Researcher: The target is a saposin B-type domain-containing protein from Diabrotica balteata: MKTTLFLAVLACVGLTVYGQKNDFFCDTCVSFATAIQNFVKEEIPLDQVEKDAQALCDLLPGDLKTFCEKDLLPEVEKIYNAVSSTSPQEICQDLELC

The starting antibody Fv, numbered sequentially along each chain: VH: EVQLQESGPSLVKPSQTLSLTCSVTGDSITSDYWSWIRKFPGNKLEYMGYILISGYAIYHPSLKSRISITRDTSKNQHYLQLSSVTTEDTATYYCANAKFDYWGEGTLVTVSA VL: DIVLTQSPATLSVTPGDSVSLSCRASQSVGFFLHWYQQKSHESPRLLIKYISELQSGIPSRFSGSGSGTDFTLSINSVETEDFGMYFCQQGLQFPFTFGGGTKLEIK

Structure prediction before any mutation:
Amino acid sequence: MKTTLFLAVLACVGLTVYGQKNDFFCDTCVSFATAIQNFVKEEIPLDQVEKDAQALCDLLPGDLKTFCEKDLLPEVEKIYNAVSSTSPQEICQDLELC
Amino acid sequence: EVQLQESGPSLVKPSQTLSLTCSVTGDSITSDYWSWIRKFPGNKLEYMGYILISGYAIYHPSLKSRISITRDTSKNQHYLQLSSVTTEDTATYYCANAKFDYWGEGTLVTVSA
Amino acid sequence: DIVLTQSPATLSVTPGDSVSLSCRASQSVGFFLHWYQQKSHESPRLLIKYISELQSGIPSRFSGSGSGTDFTLSINSVETEDFGMYFCQQGLQFPFTFGGGTKLEIK
């Protein structure tokens, strides 16, 4: 399903593409979860966080924006509820993105 | 083409509130995040905070007790207020869009007795 | 906060020299590392996003590299218009932070 970024990374660098693809998705997830964590710290309600979350994805280039929209946006409520007790890195590991 | 311009007083006395306006013109941006950044003497840059699509703002923790970022969408403007200023708040203040590819020209604010 | 340490603080060069500017992060910032140029009396100008993505209108003599905590901005054959300050910035974790800058000046 996410073959476009995978293929582009393989074509550009000729490296172990699976590891590099996971690094980009992991980093993007951590950035996204960290932003949600800050929204929770500011006591922003979930329904407003869901409205702002699309704009977080819009900042990302190309295939990372698509990844964010398809794989991170659906998880906003889960991340929102978890960030007060679980680090962004651990959340993204639990989502199998790191 | 988007253009940003900061405006406000260039001199503020200690203990007063610094108030700045960022005016956005061109094919105006109506739904984005907007940031305030300042540059101290000695070239240190500090990201102060940003305002979200929802209108909520996220602030640098060291400024949280005295900073406010707001907007007026009908005027296409964003505002910075920093209360209880000291000489350590002397800096050039910039506004920028979420991607940082558009910056205002900056406005120097001096805090002096 | 994630601290970004830039070195050297000042780099004196002759036009035509090739140079590298270092940025080191106190912890991993992933690929969320960006570079800005600021000339005297101007606003910062975004040069490179995401370690190596050269922005539109930026000359190809600029390039970025690195990973994790160690990053480099390279300028092949410095031109007189390149003198000024260079800042790195991390965008992974709020508060987003800038390095202290490297001043590129004429020898």

Modeller: All structures and outcomes here come from computation, not from binding measurements.

Researcher: What happens with VH p.Ile53Ser + p.Ile58Leu + p.Lys99Arg?

Modeller: VH Ile53 touches target Ala55 and hydrogen-bonds through its backbone to target Asp52. VH Ile58 lies against target Asn38, Phe39 and Glu42, and VH Lys99 against target Leu59. The predicted effect is strongly negative. Arginine keeps its contact, but serine only grazes Asp52 and leucine loses Glu42, so looser CDR-H2 packing may be responsible.

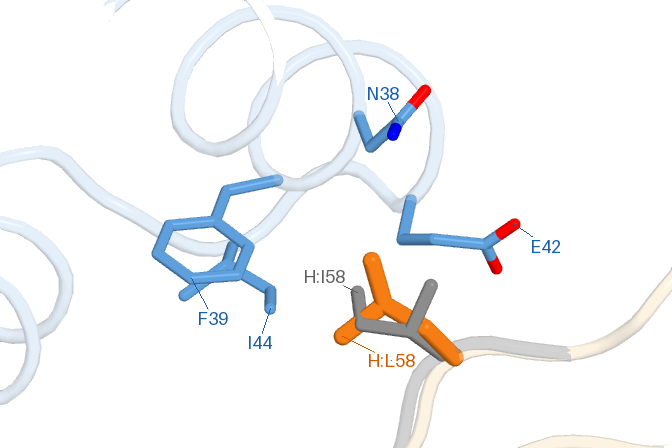
VH p.Ile58Leu beside target Asn38, Phe39 and Glu42, with the old side chain gray, the new one orange and target residues blue. In every panel, a dashed line is a polar contact in that particular model; only those that persist from model to model count as bonds in the text.

Researcher: And VH p.Ile53Tyr with VL p.Phe31Tyr + p.Phe32Leu?

Modeller: Besides VH Ile53, this changes neighboring rings in CDR-L1. Phe31 contacts target Phe24, Asp27 and Leu64, while Phe32 contacts target Asp27, Thr28, Ser31 and Leu60. The variant is predicted to destabilize the complex severely. No reliable binding arrangement emerges, so contacts cannot explain why.

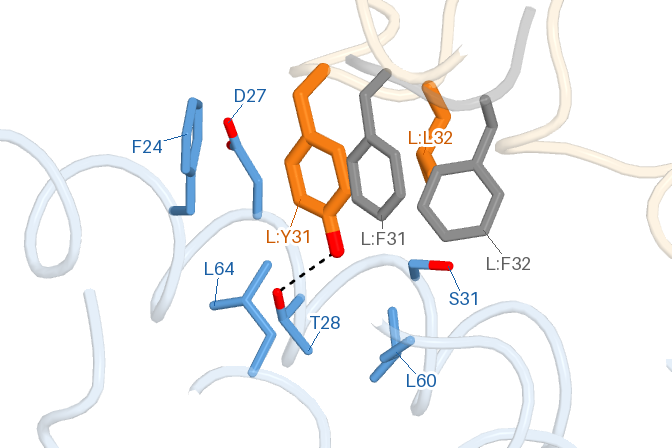
VL p.Phe31Tyr + p.Phe32Leu with target Phe24, Asp27, Leu60 and Leu64.

Researcher: How about VH p.Ser54Asp + p.Lys99Gln with VL p.Gln55His?

Modeller: VH Ser54 touches target Gln48 and hydrogen-bonds to target Asp52 through both side chain and backbone. VH Lys99 rests on target Leu59, and VL Gln55 makes no lasting contact. The predicted effect is large and negative. The new VH aspartate bonds to Gln48 and the glutamine to Leu59's backbone, but the bonds from VH 53 and 54 to Asp52 disappear. Repulsion between the nearby carboxylates is a likely cause.

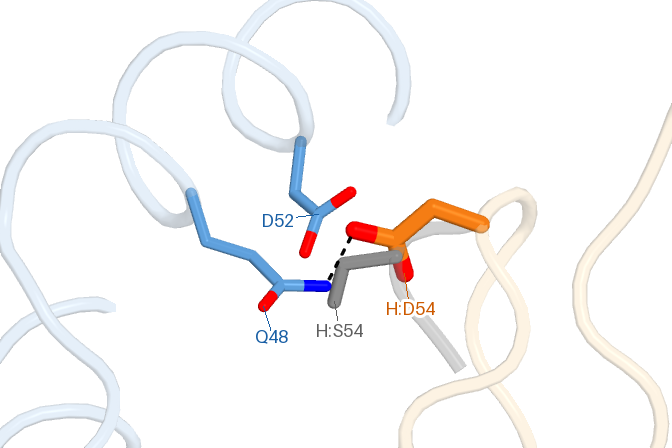
VH p.Ser54Asp beside target Gln48 and Asp52.

Researcher: What about VH p.Tyr33Phe + p.Leu52Ser with VL p.Gly30Tyr?

Modeller: VH Tyr33, in CDR-H1, covers target Asp52, Ala55 and Leu56 and hydrogen-bonds to Asp52's backbone. VH Leu52 meets target Phe39 and Asp52, while VL Gly30 brushes target Asp27. Together the mutations are predicted to destabilize the complex. Phenylalanine gives up the hydrogen bond but reaches Phe39, whereas serine trades its packing for a bond to Asp52. The VL tyrosine settles against Asp27 as VL Phe31 loses its backbone bond there. Lost packing at VH 52 or a disturbed CDR-L1 could each contribute.

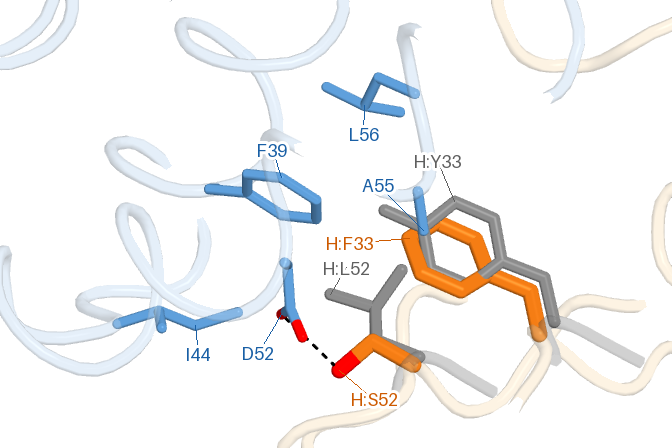
VH p.Tyr33Phe + p.Leu52Ser among target Phe39, Asp52, Ala55 and Leu56.

Researcher: Suppose VH p.Tyr33Phe comes with VL p.Gln55Asn instead?

Modeller: That removes the hydroxyl bonded to target Asp52's backbone and shortens a side chain with no stable target contact. The predicted effect is positive, and this becomes the working design. VH Phe33 retains the packing on target Asp52, Ala55 and Leu56, and VL Asn55 stays out of contact. A nonpolar ring may suit this partly hydrophobic patch, though the VL mutation could help indirectly.

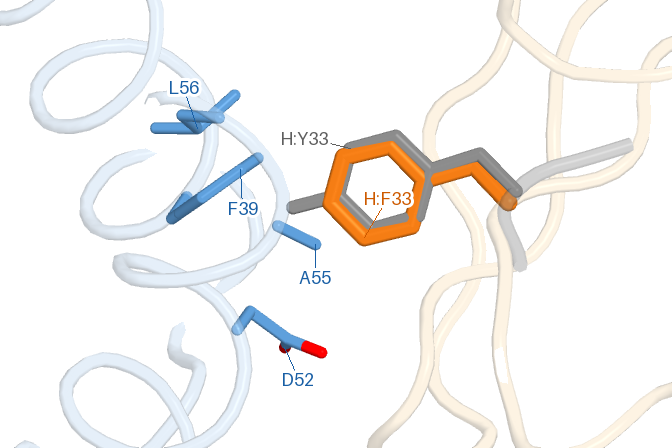
VH p.Tyr33Phe with target Phe39, Asp52, Ala55 and Leu56.

Researcher: From there, what does VH p.Phe33Tyr + p.Ser54Asp do?

Modeller: Both original residues engage target Asp52, the ring by packing and the serine by hydrogen bonding. The pair is predicted to destabilize the complex greatly. Tyrosine recovers its bond to the target backbone, but aspartate again brings negative charge near Asp52. As before, VH Ile53 loses its hydrogen bond and VH Tyr56 loses target Pro45, suggesting that repulsion shifts CDR-H2.

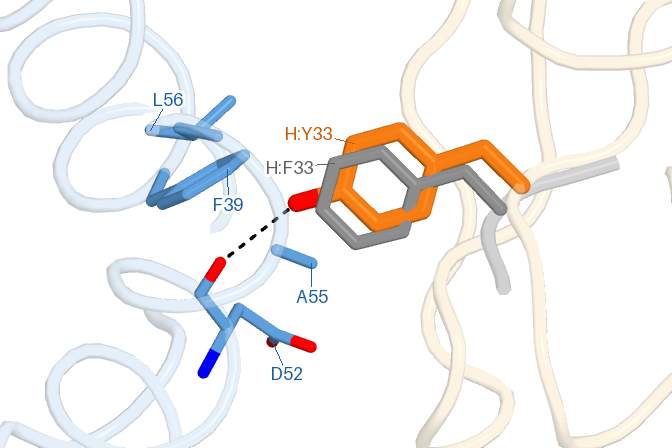
VH p.Phe33Tyr beside target Asp52, Ala55 and Leu56.

Researcher: And VH p.Phe33Ser + p.Ala57Val with VL p.Phe32Tyr?

Modeller: VH Phe33 covers target Ala55 and Leu56, VH Ala57 skims target Glu42, and VL Phe32 spans target Asp27 to Leu60. The predicted effect is heavily negative, with no dependable placement on the target. Removing the VH ring could leave a gap, but there are no contacts to confirm that.

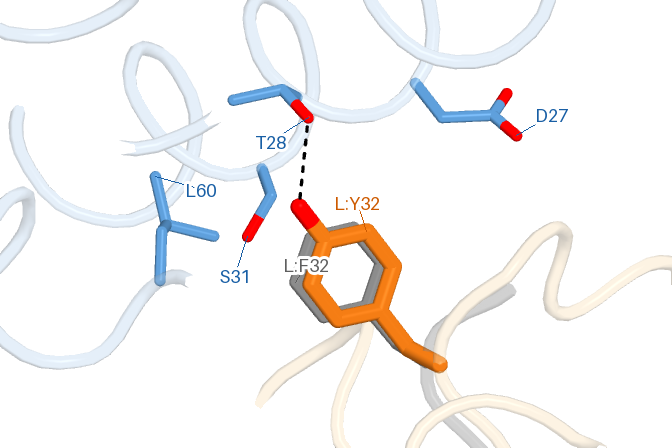
VL p.Phe32Tyr with target Asp27, Thr28, Ser31 and Leu60.

Researcher: What follows from VH p.Tyr50Ile + p.Tyr56Met with VL p.Glu53Asp?

Modeller: VH Tyr56 lies against target Ile44, Pro45 and Gln48. VH Tyr50 only brushes target Phe39, as VL Glu53 does target Pro61. These changes are predicted to destabilize the complex substantially. Both marginal contacts fade, and methionine misses Pro45. Aromatic faces stack well on proline, which a flexible methionine may fail to reproduce.

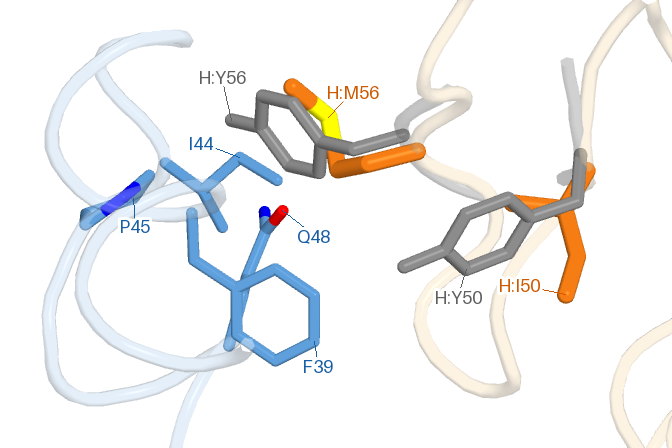
VH p.Tyr56Met + p.Tyr50Ile near target Phe39, Ile44, Pro45 and Gln48.

Researcher: How does VH p.Ile29Val + p.Leu52Thr with VL p.Leu92Phe fare?

Modeller: VH Ile29 has no persistent contact, VH Leu52 touches target Phe39 and Asp52, and VL Leu92, in CDR-L3, reaches just target Ser31. The combination is predicted to stabilize the complex, so all its mutations enter the working design. Threonine bonds to Asp52 as serine did, yet keeps the packing, probably through its methyl group. The VL phenylalanine extends to target Asp27 and Val30 and adds a backbone bond to Ser31, while VH Tyr50 closes on Phe39. Any of these gains could matter.

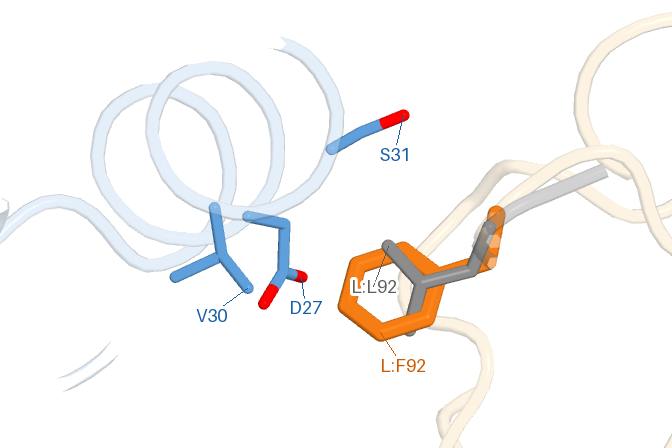
VL p.Leu92Phe against target Asp27, Val30 and Ser31.

Researcher: What if VH p.Lys99Tyr accompanies VL p.Phe92Leu?

Modeller: The lysine, in CDR-H3, leans on target Leu59, and the phenylalanine covers target Asp27, Val30 and Ser31. Here the predicted effect is sharply negative. Tyrosine keeps Leu59 and bonds to its backbone, but the VL leucine retains only packing on Ser31. That smaller footprint plausibly hurts, even though VL Phe31 regains its backbone bond to Asp27.

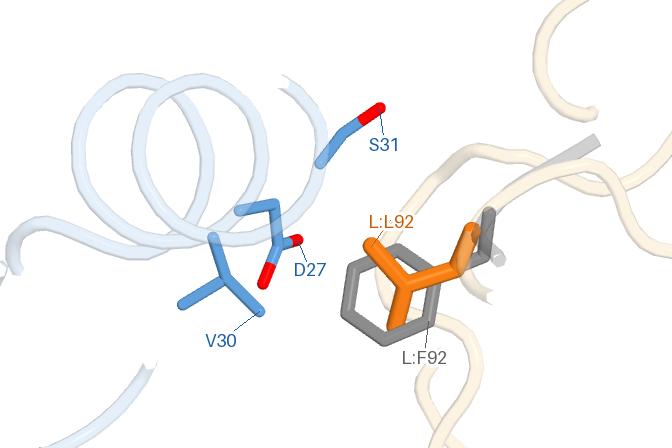
VL p.Phe92Leu with target Asp27, Val30 and Ser31.

Researcher: And VH p.Ser54Leu with VL p.Phe94Ser?

Modeller: VH Ser54 hydrogen-bonds to target Asp52, while VL Phe94 now only grazes target Asn38. The complex is predicted to be greatly destabilized, and its geometry is too uncertain to read contacts from. Leucine is bulkier than serine and has no hydroxyl to offer Asp52, which might explain it, although the lost VL ring could also count.

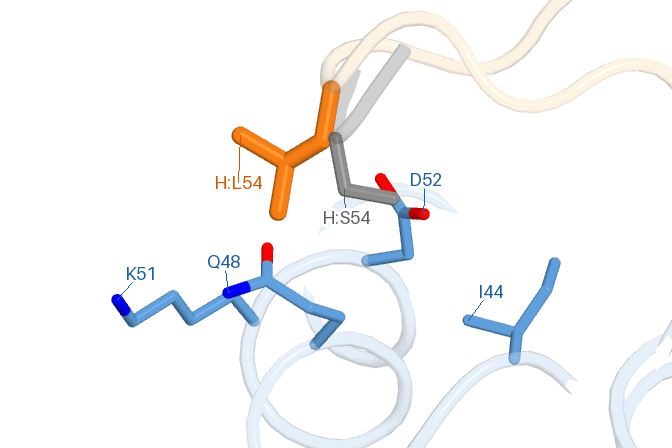
VH p.Ser54Leu near target Gln48, Lys51 and Asp52.

Researcher: What about the reversions VH p.Phe33Tyr and VL p.Phe92Leu together?

Modeller: The VH ring sits on target Asp52, Ala55 and Leu56, and the VL ring on target Asp27, Val30 and Ser31. The predicted effect is negative by a wide margin. Tyrosine bonds to Asp52's backbone and touches target Phe39, but leucine again withdraws to Ser31. The same loss with different VH partners strengthens the case for VL Phe92 without isolating it.

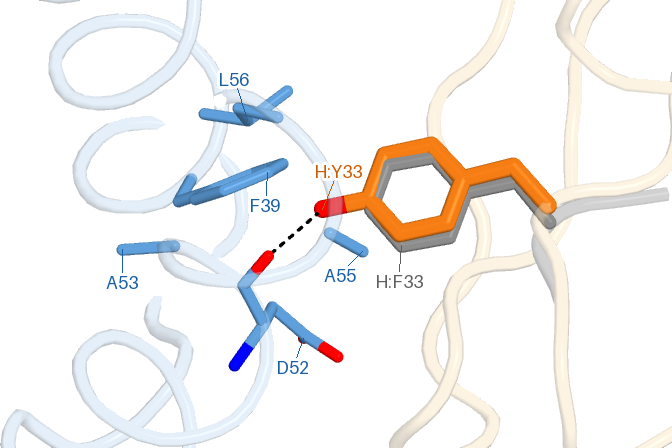
VH p.Phe33Tyr among target Phe39, Asp52, Ala55 and Leu56.

Researcher: How about VH p.Ile53Val + p.Phe100Leu with VL p.Gly91Arg?

Modeller: VH Ile53 now touches target Lys51 and Ala55, with its backbone bonded to target Asp52. VH Phe100 makes no regular contact, and VL Gly91 skims target Ser31. This variant is predicted to stabilize the complex and becomes the working design. Valine keeps Lys51 and the bond but loses Ala55, and the other new residues add no contacts. The contacts leave the gain unexplained.

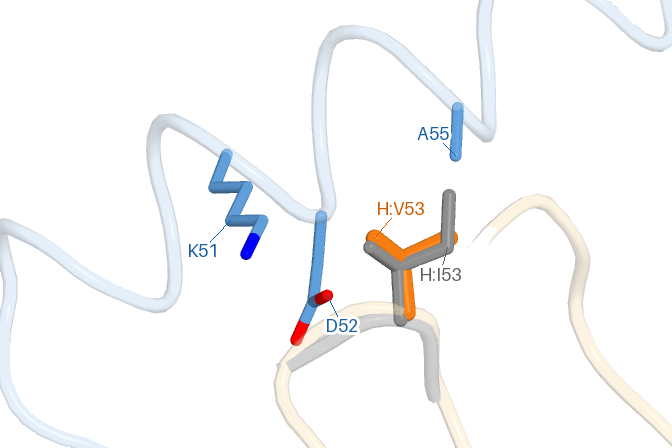
VH p.Ile53Val beside target Lys51, Asp52 and Ala55.

Researcher: What comes of VH p.Asp32Glu + p.Lys99Asn with VL p.Phe32Tyr?

Modeller: VH Asp32 grazes target Leu59, VH Lys99 presses against it, and VL Phe32 meets target Asp27, Thr28, Ser31 and Leu60. The predicted effect is roughly neutral, so the working design stands. Glutamate falls out of contact, asparagine keeps Leu59, and tyrosine loses only Asp27. Positive charge at VH 99 thus seems dispensable, and tyrosine at VL 32 looks tolerable in this setting.

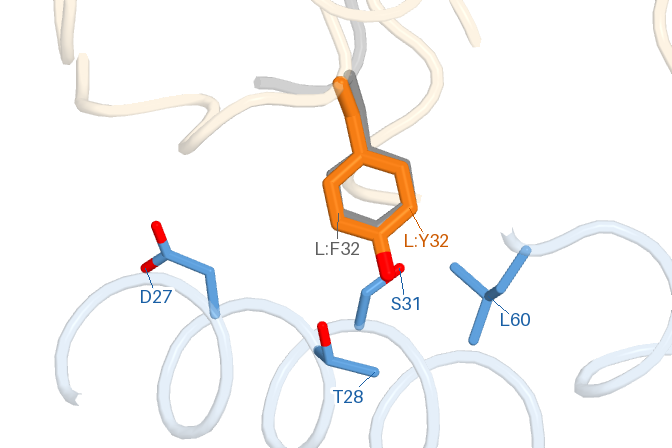
VL p.Phe32Tyr beside target Asp27, Thr28, Ser31 and Leu60.

Researcher: And VL p.Phe31Met + p.Phe92Ser?

Modeller: VL Phe31 rests on target Phe24 and Leu64, and VL Phe92 on target Asp27, Val30 and Ser31. Replacing them is predicted to destabilize the complex. Methionine preserves its hydrophobic contacts, whereas serine hardly reaches Ser31, making the missing ring at VL 92 the likelier cause.

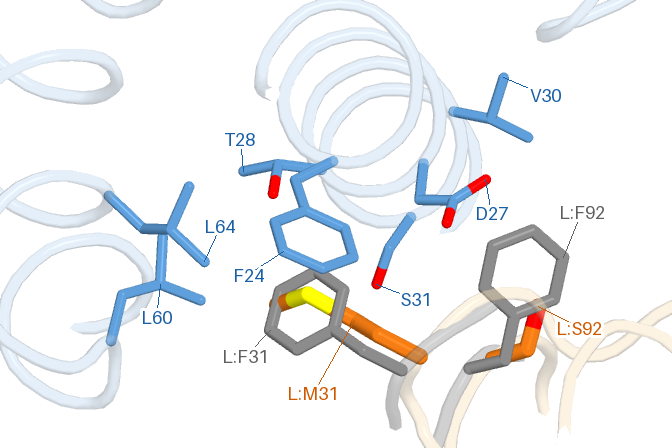
VL p.Phe31Met + p.Phe92Ser with target Phe24, Asp27, Val30, Ser31 and Leu64.

Researcher: Which design comes out best overall?

Modeller: The one carrying VH p.Ile29Val + p.Tyr33Phe + p.Leu52Thr + p.Ile53Val + p.Phe100Leu and VL p.Gln55Asn + p.Gly91Arg + p.Leu92Phe. Its predicted effect relative to the start is strongly positive, and its interface is modelled confidently. Its sequence is: VH: EVQLQESGPSLVKPSQTLSLTCSVTGDSVTSDFWSWIRKFPGNKLEYMGYITVSGYAIYHPSLKSRISITRDTSKNQHYLQLSSVTTEDTATYYCANAKLDYWGEGTLVTVSA VL: DIVLTQSPATLSVTPGDSVSLSCRASQSVGFFLHWYQQKSHESPRLLIKYISELNSGIPSRFSGSGSGTDFTLSINSVETEDFGMYFCQQRFQFPFTFGGGTKLEIK

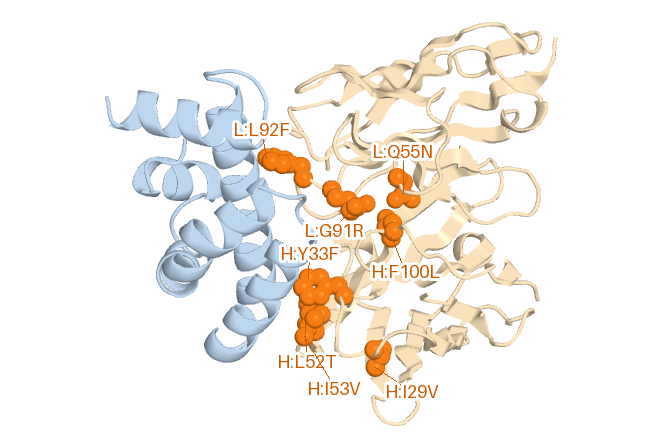
The whole final complex, with the target pale blue, the binder pale orange and side chains that differ from the start as orange spheres.

Researcher: What does this target want from a binder?

Modeller: The predictions favor small hydrogen-bonding residues at target Asp52, surrounded by nonpolar packing. VH Thr52 and Ser54 supply hydroxyls, and compact VH Val53 contributes a backbone bond. Around them, VH Phe33 covers target Phe39, Ala55 and Leu56, VH Tyr56 meets target Ile44 and Pro45, and VH Ile58 reaches target Glu42, which also forms a salt bridge with framework VH Lys64.

In VL, they favor phenylalanine at 92 over target Asp27, Val30 and Ser31, an aromatic at 32, and a hydrophobic side chain at 31 facing target Phe24 and Leu64. VL Tyr50 bonds to the backbone of target Leu59 throughout the best design's modelled interface with that loop.

They argue against acidic or bulky residues at VH 54 and against removing the rings at VH 33, VH 56 or VL 92. Because the mutations always come in combination, each preference remains an inference.